Interviewer: The target is a TPR repeat-containing protein from Methanomicrobiales, possibly one domain of it: MGRSRKKSDDWLNEAVTLLENGDYSGALSILNKSLELNPMSADAWNNKGFVLDELGRSEEALQCYDQVLKLRPDDAGAWNSRGLALCALDRFEEALQCYDQVLELRPDDADAWNNMGAVLDELDRFEEALQCYDRVLKLDPDDMAAWHNKSVTLDKLGRSEEAARCYSRALELCAAGKLDYRQG

The starting binder is a nanobody: EVQLVESGGGLVQPGGSLRLSCAASGSTFRGEIQAWYRQAPGKGRELVAGILNDDFIVYADSVKGRFTISRDNAKNTLYLQMNSLRPEDTAVYYCAFVSLNPFTPRAEIYWGQGTLVTVSS

Modelled complex:
Amino acid sequence: MGRSRKKSDDWLNEAVTLLENGDYSGALSILNKSLELNPMSADAWNNKGFVLDELGRSEEALQCYDQVLKLRPDDAGAWNSRGLALCALDRFEEALQCYDQVLELRPDDADAWNNMGAVLDELDRFEEALQCYDRVLKLDPDDMAAWHNKSVTLDKLGRSEEAARCYSRALELCAAGKLDYRQG
Amino acid sequence: EVQLVESGGGLVQPGGSLRLSCAASGSTFRGEIQAWYRQAPGKGRELVAGILNDDFIVYADSVKGRFTISRDNAKNTLYLQMNSLRPEDTAVYYCAFVSLNPFTPRAEIYWGQGTLVTVSS
């Protein structure tokens, strides 16, 4: 246990370094070795899930997050990751249950409210989606993505004048540089 | 990589017209949001017009009825037809293409270099 755990922890640390450098294939190889020696490492399972998601292998990532939650049932981050993997697999009702768990643990998690809203929109539960986006906007009125998502949902409901106002707000935030973005 | 090139700016008399173009190159990009912004000397950048799809277009109040935004997806080009120009329309005009993921959203924004429109006073 002690020597195997220390070697497993060293490999986990190496995998984290590889992840930070964007070497996902290398990180996956090392994480598999780490988990062979210590299958009880929630951190190793979580990192493996993340790597698999980045590689587009969401069904395998889901299995990793299930292991994290078996070991740490109150890990809001793992519930969120599980929800995102399920969304990638178009399993939206299951994803909704995951975001319910995130919000039970962290009621003011704007990302979880946004993701729940997006899932509800995919399920054609538009007025519930609007409530989620409104919660995001209460937490951060300058959240461009929430304004945009709200406008899309309002347009699907035929509330075009309201949708236009939300869309205009999102574009105004874009001009002011108040959003998170990456150069392409 | 996406590269945006504006054209069509210039000097014009009050009441005149100009047509701005924004050509995207480097890859085929059909971002859900395409917009024109402008920046007058000493002022911040402001929205002029935005298009989400052919049926969902917004305009700033100051340009409604005078400017028309449109796009040609086959040419990957965004347009701004500017009619009844006024001295207060004088600005550098920028196009922007914005891509969003509704799940855990991150905006990717591509800006053009800008094209100067001067309306004589």

Where do they meet?

Designer: Mostly along the target's helices. The binder's CDR1 and CDR2 loops and nearby framework gather around target Tyr167 and Leu171, while CDR3 reaches from the target's Asn114 to Glu122 stretch across to its C-terminal tail. Numbering is sequential along each chain, with no antibody scheme, and every mutation is in the binder. All structures and binding effects here are computed, and would need experiments to confirm them.

Interviewer: In CDR2, Val58 rests against target Ala164 and Tyr167. What does p.Val58Asn do?

Designer: Predicted affinity decreases, so valine stays. Asparagine hydrogen-bonds to target Ser168 and touches Leu171, but gives up both of valine's contacts. The new bond probably cannot repay the loss of nonpolar packing.

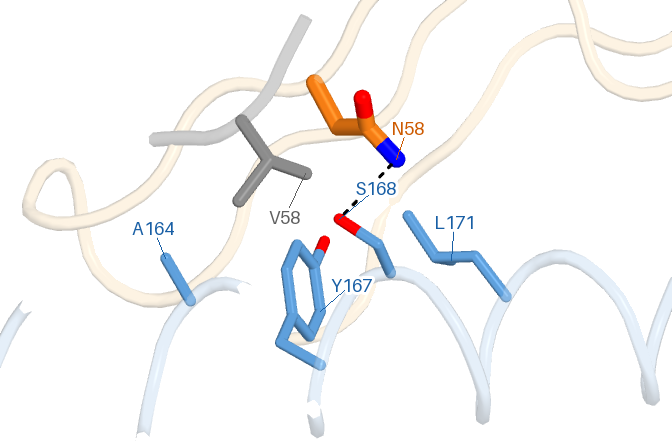
The p.Val58Asn site, with the old side chain gray, the new one orange, and target Ala164, Tyr167, Ser168 and Leu171 blue. Each close-up shows one of several predicted models, with close polar atoms joined by dashes; only those that persist from model to model count as bonds in the text.

Interviewer: Ile109 in CDR3 lies against target Cys174, Leu179 and Tyr181. How about p.Ile109Arg?

Designer: Computed binding hardly moves, and isoleucine is retained. Arginine loses target Tyr181, but touches Gly177 and hydrogen-bonds to the backbone of Cys174. The exchange seems roughly even.

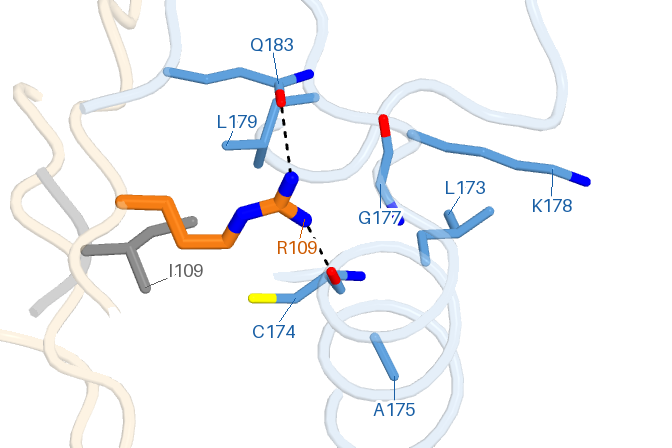
Mutation p.Ile109Arg beside target Cys174, Gly177 and Leu179.

Interviewer: The backbone of Pro102, also in CDR3, hydrogen-bonds to target Asn114 and Asn149. What happens with p.Pro102Lys?

Designer: It comes out ahead in the prediction and becomes the best design so far. Lysine keeps both bonds, lies against target Ala118 and Glu122, and forms salt bridges with Asp121 and Glu122. That acidic pair likely rewards a positive charge enough to outweigh repulsion from nearby target Lys156.

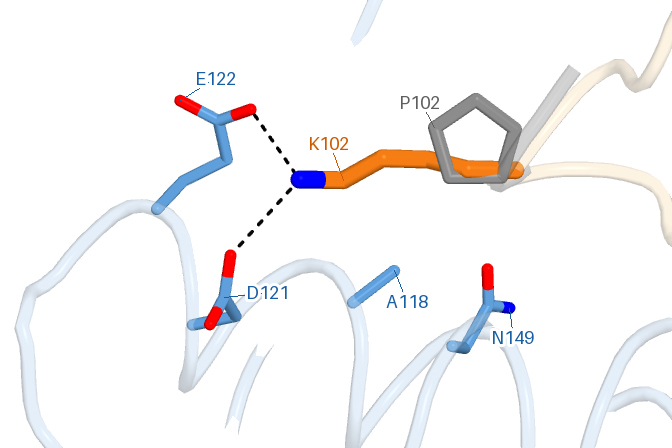
Mutation p.Pro102Lys with target Ala118, Asp121, Glu122 and Asn149.

Interviewer: Gly50 in CDR2 just grazes target Tyr167 and Leu171. How does p.Gly50Ser fare?

Designer: The modelled interface deteriorates, so glycine remains. Serine contacts both residues and hydrogen-bonds to the tyrosine, gains that do not explain the result. Perhaps even a small side chain crowds this spot.

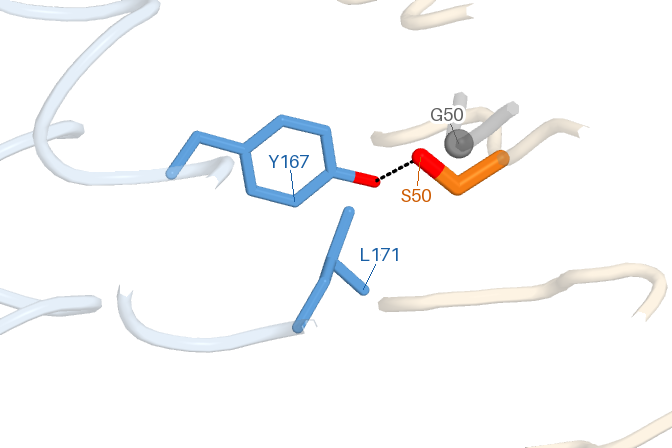
Mutation p.Gly50Ser facing target Tyr167 and Leu171.

Interviewer: And p.Ala35Gly in CDR1, where alanine lightly brushes target Leu171?

Designer: Computed binding goes down, and alanine is kept. Glycine makes no lasting contact with the target. The alanine methyl may fill a small space or steady the binder's backbone.

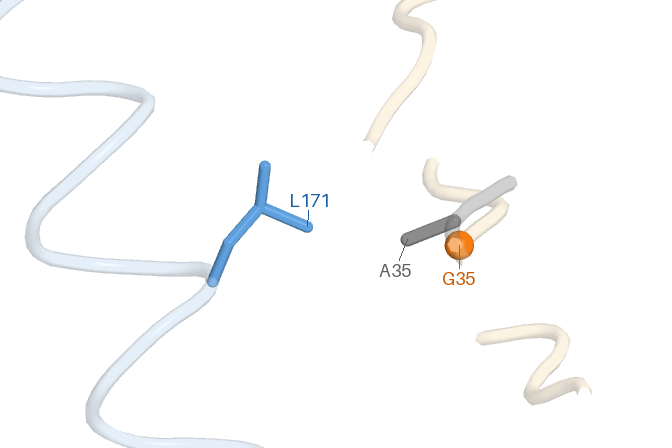
Mutation p.Ala35Gly near target Leu171.

Interviewer: Tyr110 in CDR3 has only a glancing contact with target Gly184. What comes of p.Tyr110Phe?

Designer: It is predicted to be harmless, but brings no gain and is not adopted. Phenylalanine finds no steady partner on the target, and the missing hydroxyl apparently matters little.

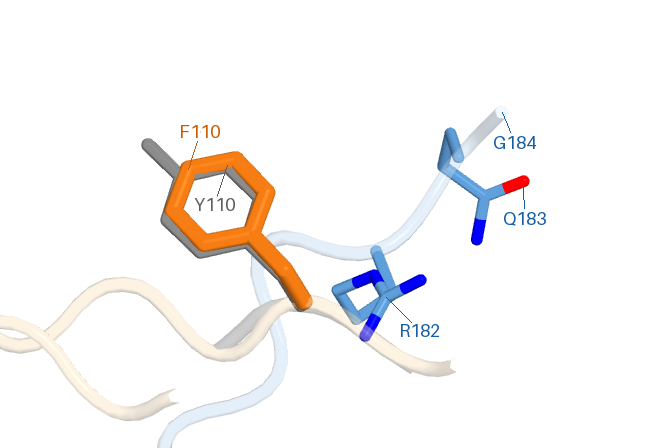
Mutation p.Tyr110Phe with target Arg182, Gln183 and Gly184.

Interviewer: What about a larger ring beside the same target glycine, with p.Tyr110Trp?

Designer: Predicted affinity is about the same, so tyrosine stays. Tryptophan settles against target Gly184, and binder Glu108 gains a salt bridge to target Arg182, while binder Phe103 loses a backbone hydrogen bond to target Asn115. These shifts may cancel, or contacts at the tail's tip may count for little.

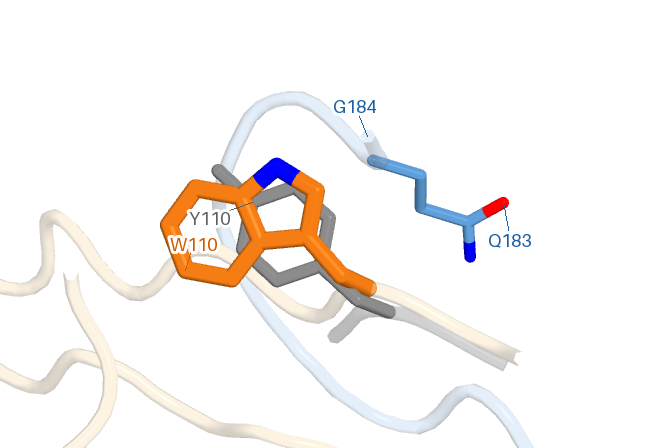
Mutation p.Tyr110Trp beside target Gln183 and Gly184.

Interviewer: Consider p.Ile51Tyr/p.Pro105Leu/p.Tyr110Asn. Ile51 in CDR2 bonds through its backbone to target Tyr167. In CDR3, Pro105 touches target Asn114, and Tyr110 skims target Gly184.

Designer: This variant comes out far behind in the prediction and is dropped. Tyr51 keeps the backbone bond, Leu105 touches target Asp111, Asn114 and Ala145, and Asn110 has no stable contact. Losing proline might loosen CDR3, or the bulky tyrosine might disturb CDR2, but no single mutation can be blamed.

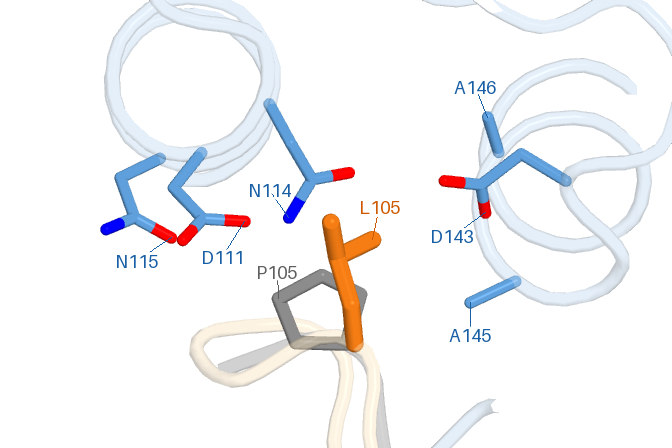
Mutation p.Pro105Leu among target Asp111, Asn114 and Ala145.

Interviewer: Ile33 in CDR1 sits against target His148 and Tyr167. What is the effect of p.Ile33Asn?

Designer: Predicted affinity increases, and Asn33 joins Lys102 in the best design so far. Asparagine hydrogen-bonds to both target residues. Their rings carry polar groups, which an amide can plausibly satisfy better than a hydrocarbon can.

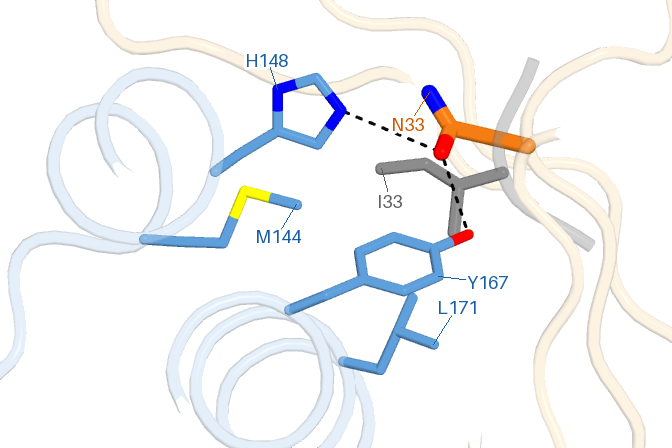
Mutation p.Ile33Asn with target Met144, His148, Tyr167 and Leu171.

Interviewer: Phe56 in CDR2 covers target Ser151, Asp155, Ala163, Ala164 and Tyr167. How does p.Phe56Leu compare?

Designer: It comes out level in the prediction, so the best design so far is unchanged. Leucine holds on to target Ala163, Ala164 and Tyr167, suggesting that this largely nonpolar patch is the part that matters.

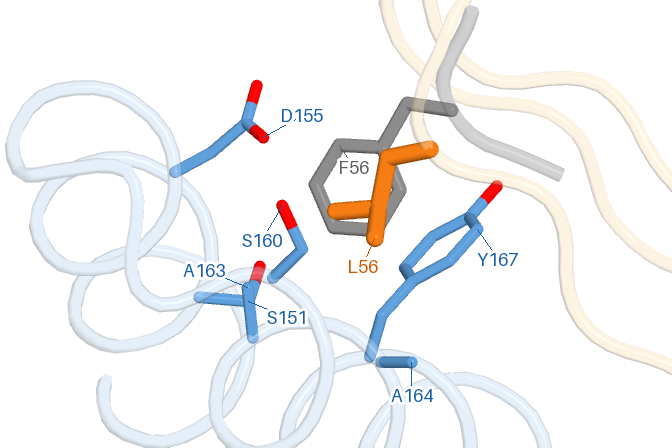
Mutation p.Phe56Leu beside target Ser151, Asp155, Ala163, Ala164 and Tyr167.

Interviewer: And that mutation within p.Phe56Leu/p.Val98Ile/p.Ala107Val? In CDR3, Val98 contacts target Cys174, and Ala107 contacts target Met144.

Designer: The modelled interface improves, and all three are carried forward. Leu56 covers the same patch as it does alone, Ile98 lightly touches target Met144, Leu171 and Cys174, and Val107 stays on target Met144. Since the leucine alone is neutral, the larger CDR3 side chains may fill space better, although their separate effects and any cooperation with leucine are unresolved.

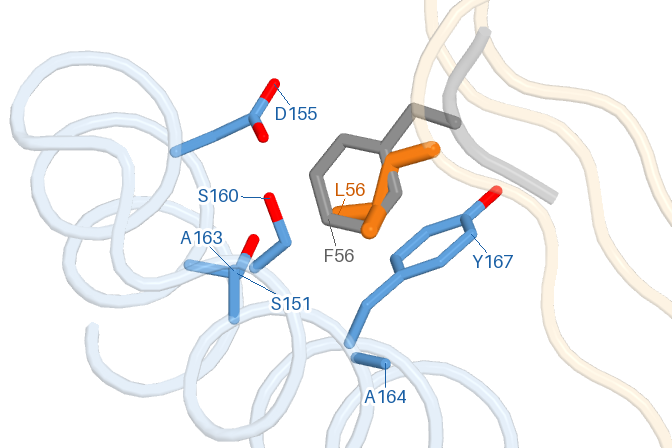
Mutation p.Phe56Leu in the combined variant, with target Ala163, Ala164 and Tyr167.

Interviewer: Back at Gly50, with its faint contacts to target Tyr167 and Leu171, what does p.Gly50Lys give?

Designer: Computed binding goes down sharply, and glycine stays. The variant cannot be placed reliably on the target, so there are no new contacts to describe. Together with the serine result, this suggests that there is little room for a side chain.

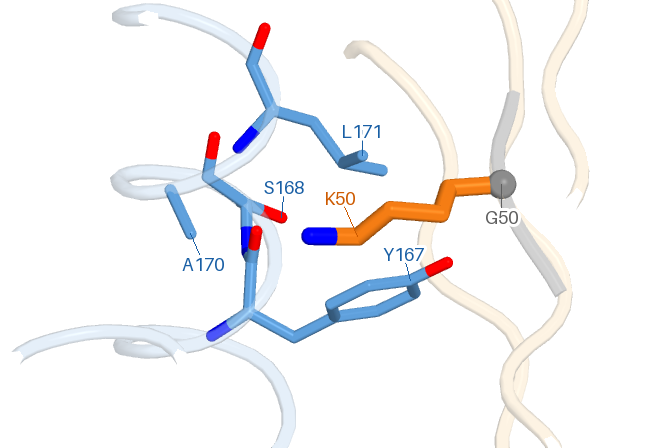
The p.Gly50Lys variant laid onto the earlier design's pose, with target Tyr167, Ser168, Ala170 and Leu171.

Interviewer: Leu56 now rests on target Ala163, Ala164 and Tyr167. What about p.Leu56Arg?

Designer: It is predicted to be very harmful, so leucine remains. Arginine leaves that patch for target Asp155, without forming a salt bridge. Binder Asn33 also loses its hold on target Tyr167, as does binder Ala35 on target Leu171. A hydrophobic residue at 56 probably helps seat this whole region.

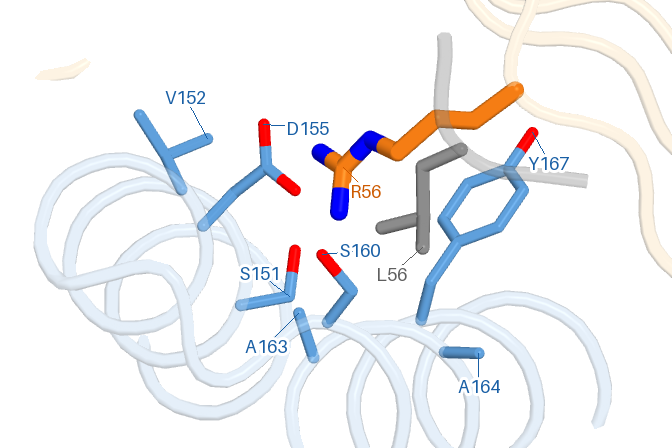
Mutation p.Leu56Arg with target Asp155, Ala163, Ala164 and Tyr167.

Interviewer: Next door, Asp55 sits close to another negative charge, target Asp155. How does p.Asp55Ser do?

Designer: Predicted affinity is essentially unchanged, and the mutation is not kept. Serine replaces the like-charge pairing with a hydrogen bond to target Asp155. Water may already screen the repulsion, leaving little to gain.

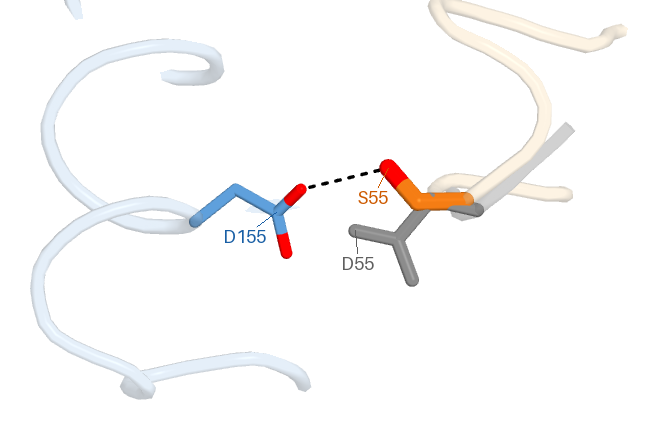
Mutation p.Asp55Ser opposite target Asp155.

Interviewer: Ile109 now touches target Cys174 and Tyr181, and shares a backbone hydrogen bond with target Arg182. What follows from p.Ile109Thr?

Designer: Computed binding holds steady, and isoleucine stays. Threonine retains only the cysteine contact. All three residues seen here touch target Cys174, so the contacts farther along the tail appear dispensable.

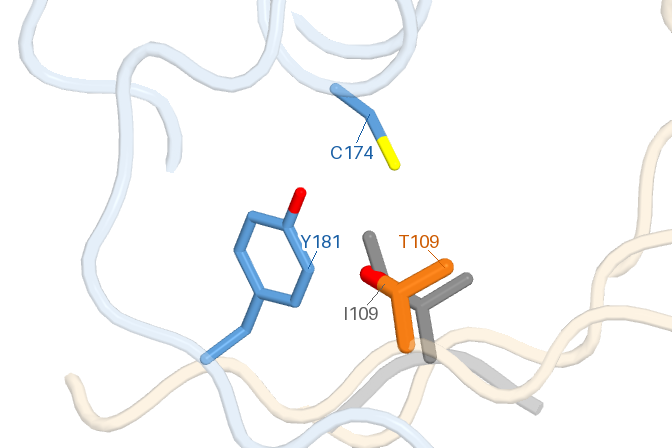
Mutation p.Ile109Thr near target Cys174 and Tyr181.

Interviewer: Asp55 still faces target Asp155. And if it becomes an amide, in p.Asp55Asn?

Designer: The prediction shows no real difference, so aspartate is retained. Like serine, asparagine hydrogen-bonds to target Asp155, which supports the idea that this pairing has little influence.

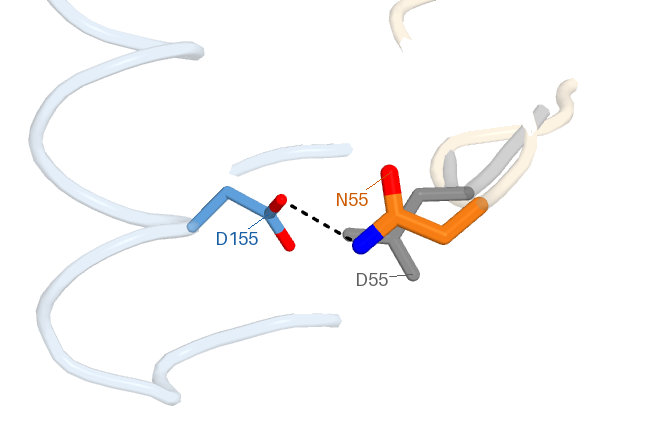
Mutation p.Asp55Asn beside target Asp155.

Interviewer: Take p.Gln34Arg/p.Leu56Ile/p.Ile98Arg. Gln34 in CDR1 grazes target Tyr167, Leu56 lies on target Ala163, Ala164 and Tyr167, and Ile98 brushes target Met144, Leu171 and Cys174.

Designer: The variant comes out behind in the prediction and is set aside. Arg34 still only grazes the tyrosine, Ile56 keeps its patch and adds target Asp155 and Ser160, and Arg98 lies against target Met144. A charge in the nonpolar surroundings of position 98 could be costly, but the three effects cannot be separated.

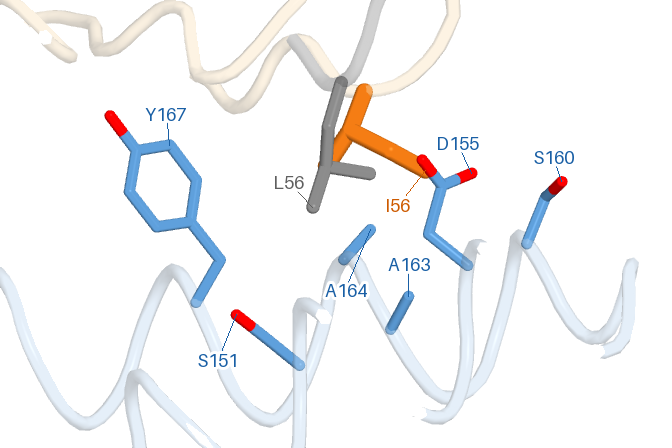
Mutation p.Leu56Ile with target Asp155, Ser160, Ala163, Ala164 and Tyr167.

Interviewer: Which design is best overall?

Designer: The one carrying p.Ile33Asn/p.Phe56Leu/p.Val98Ile/p.Pro102Lys/p.Ala107Val. It comes out far ahead of the start in the prediction, with a confidently modelled interface. Its sequence is: EVQLVESGGGLVQPGGSLRLSCAASGSTFRGENQAWYRQAPGKGRELVAGILNDDLIVYADSVKGRFTISRDNAKNTLYLQMNSLRPEDTAVYYCAFISLNKFTPRVEIYWGQGTLVTVSS

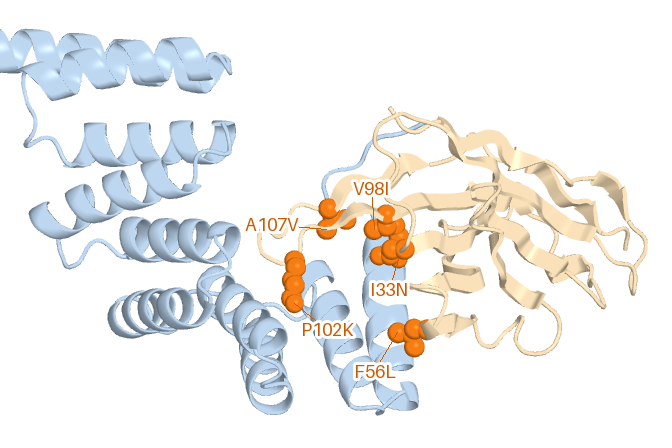
The whole final complex, with the target pale blue, the binder pale orange, and side chains that differ from the start as orange spheres.

Interviewer: So what does this target want from a binder?

Designer: The predictions favor a close fit around target Tyr167 and Leu171. On the binder, that means glycine at 50, alanine at 35, a hydrogen-bonding asparagine at 33, and hydrophobic side chains at 56 and 58. Framework Tyr37 and Leu47 also contact target Leu171, though no variant tests them.

In CDR3, they favor lysine at 102, facing target Asp121 and Glu122, while the unvaried Phe103 rests on target Cys87, Ala118 and Val119. Somewhat larger aliphatic residues at 98 and 107, near target Met144, are favored as a set with Leu56.

Binder positions 55, 109 and 110 tolerate the single mutations tried, without gain. The changes to avoid are a side chain at 50, loss of the methyl at 35, and polar or charged replacements like Asn58 or Arg56 on the nonpolar patch around target Ala164, even when they offer a new contact.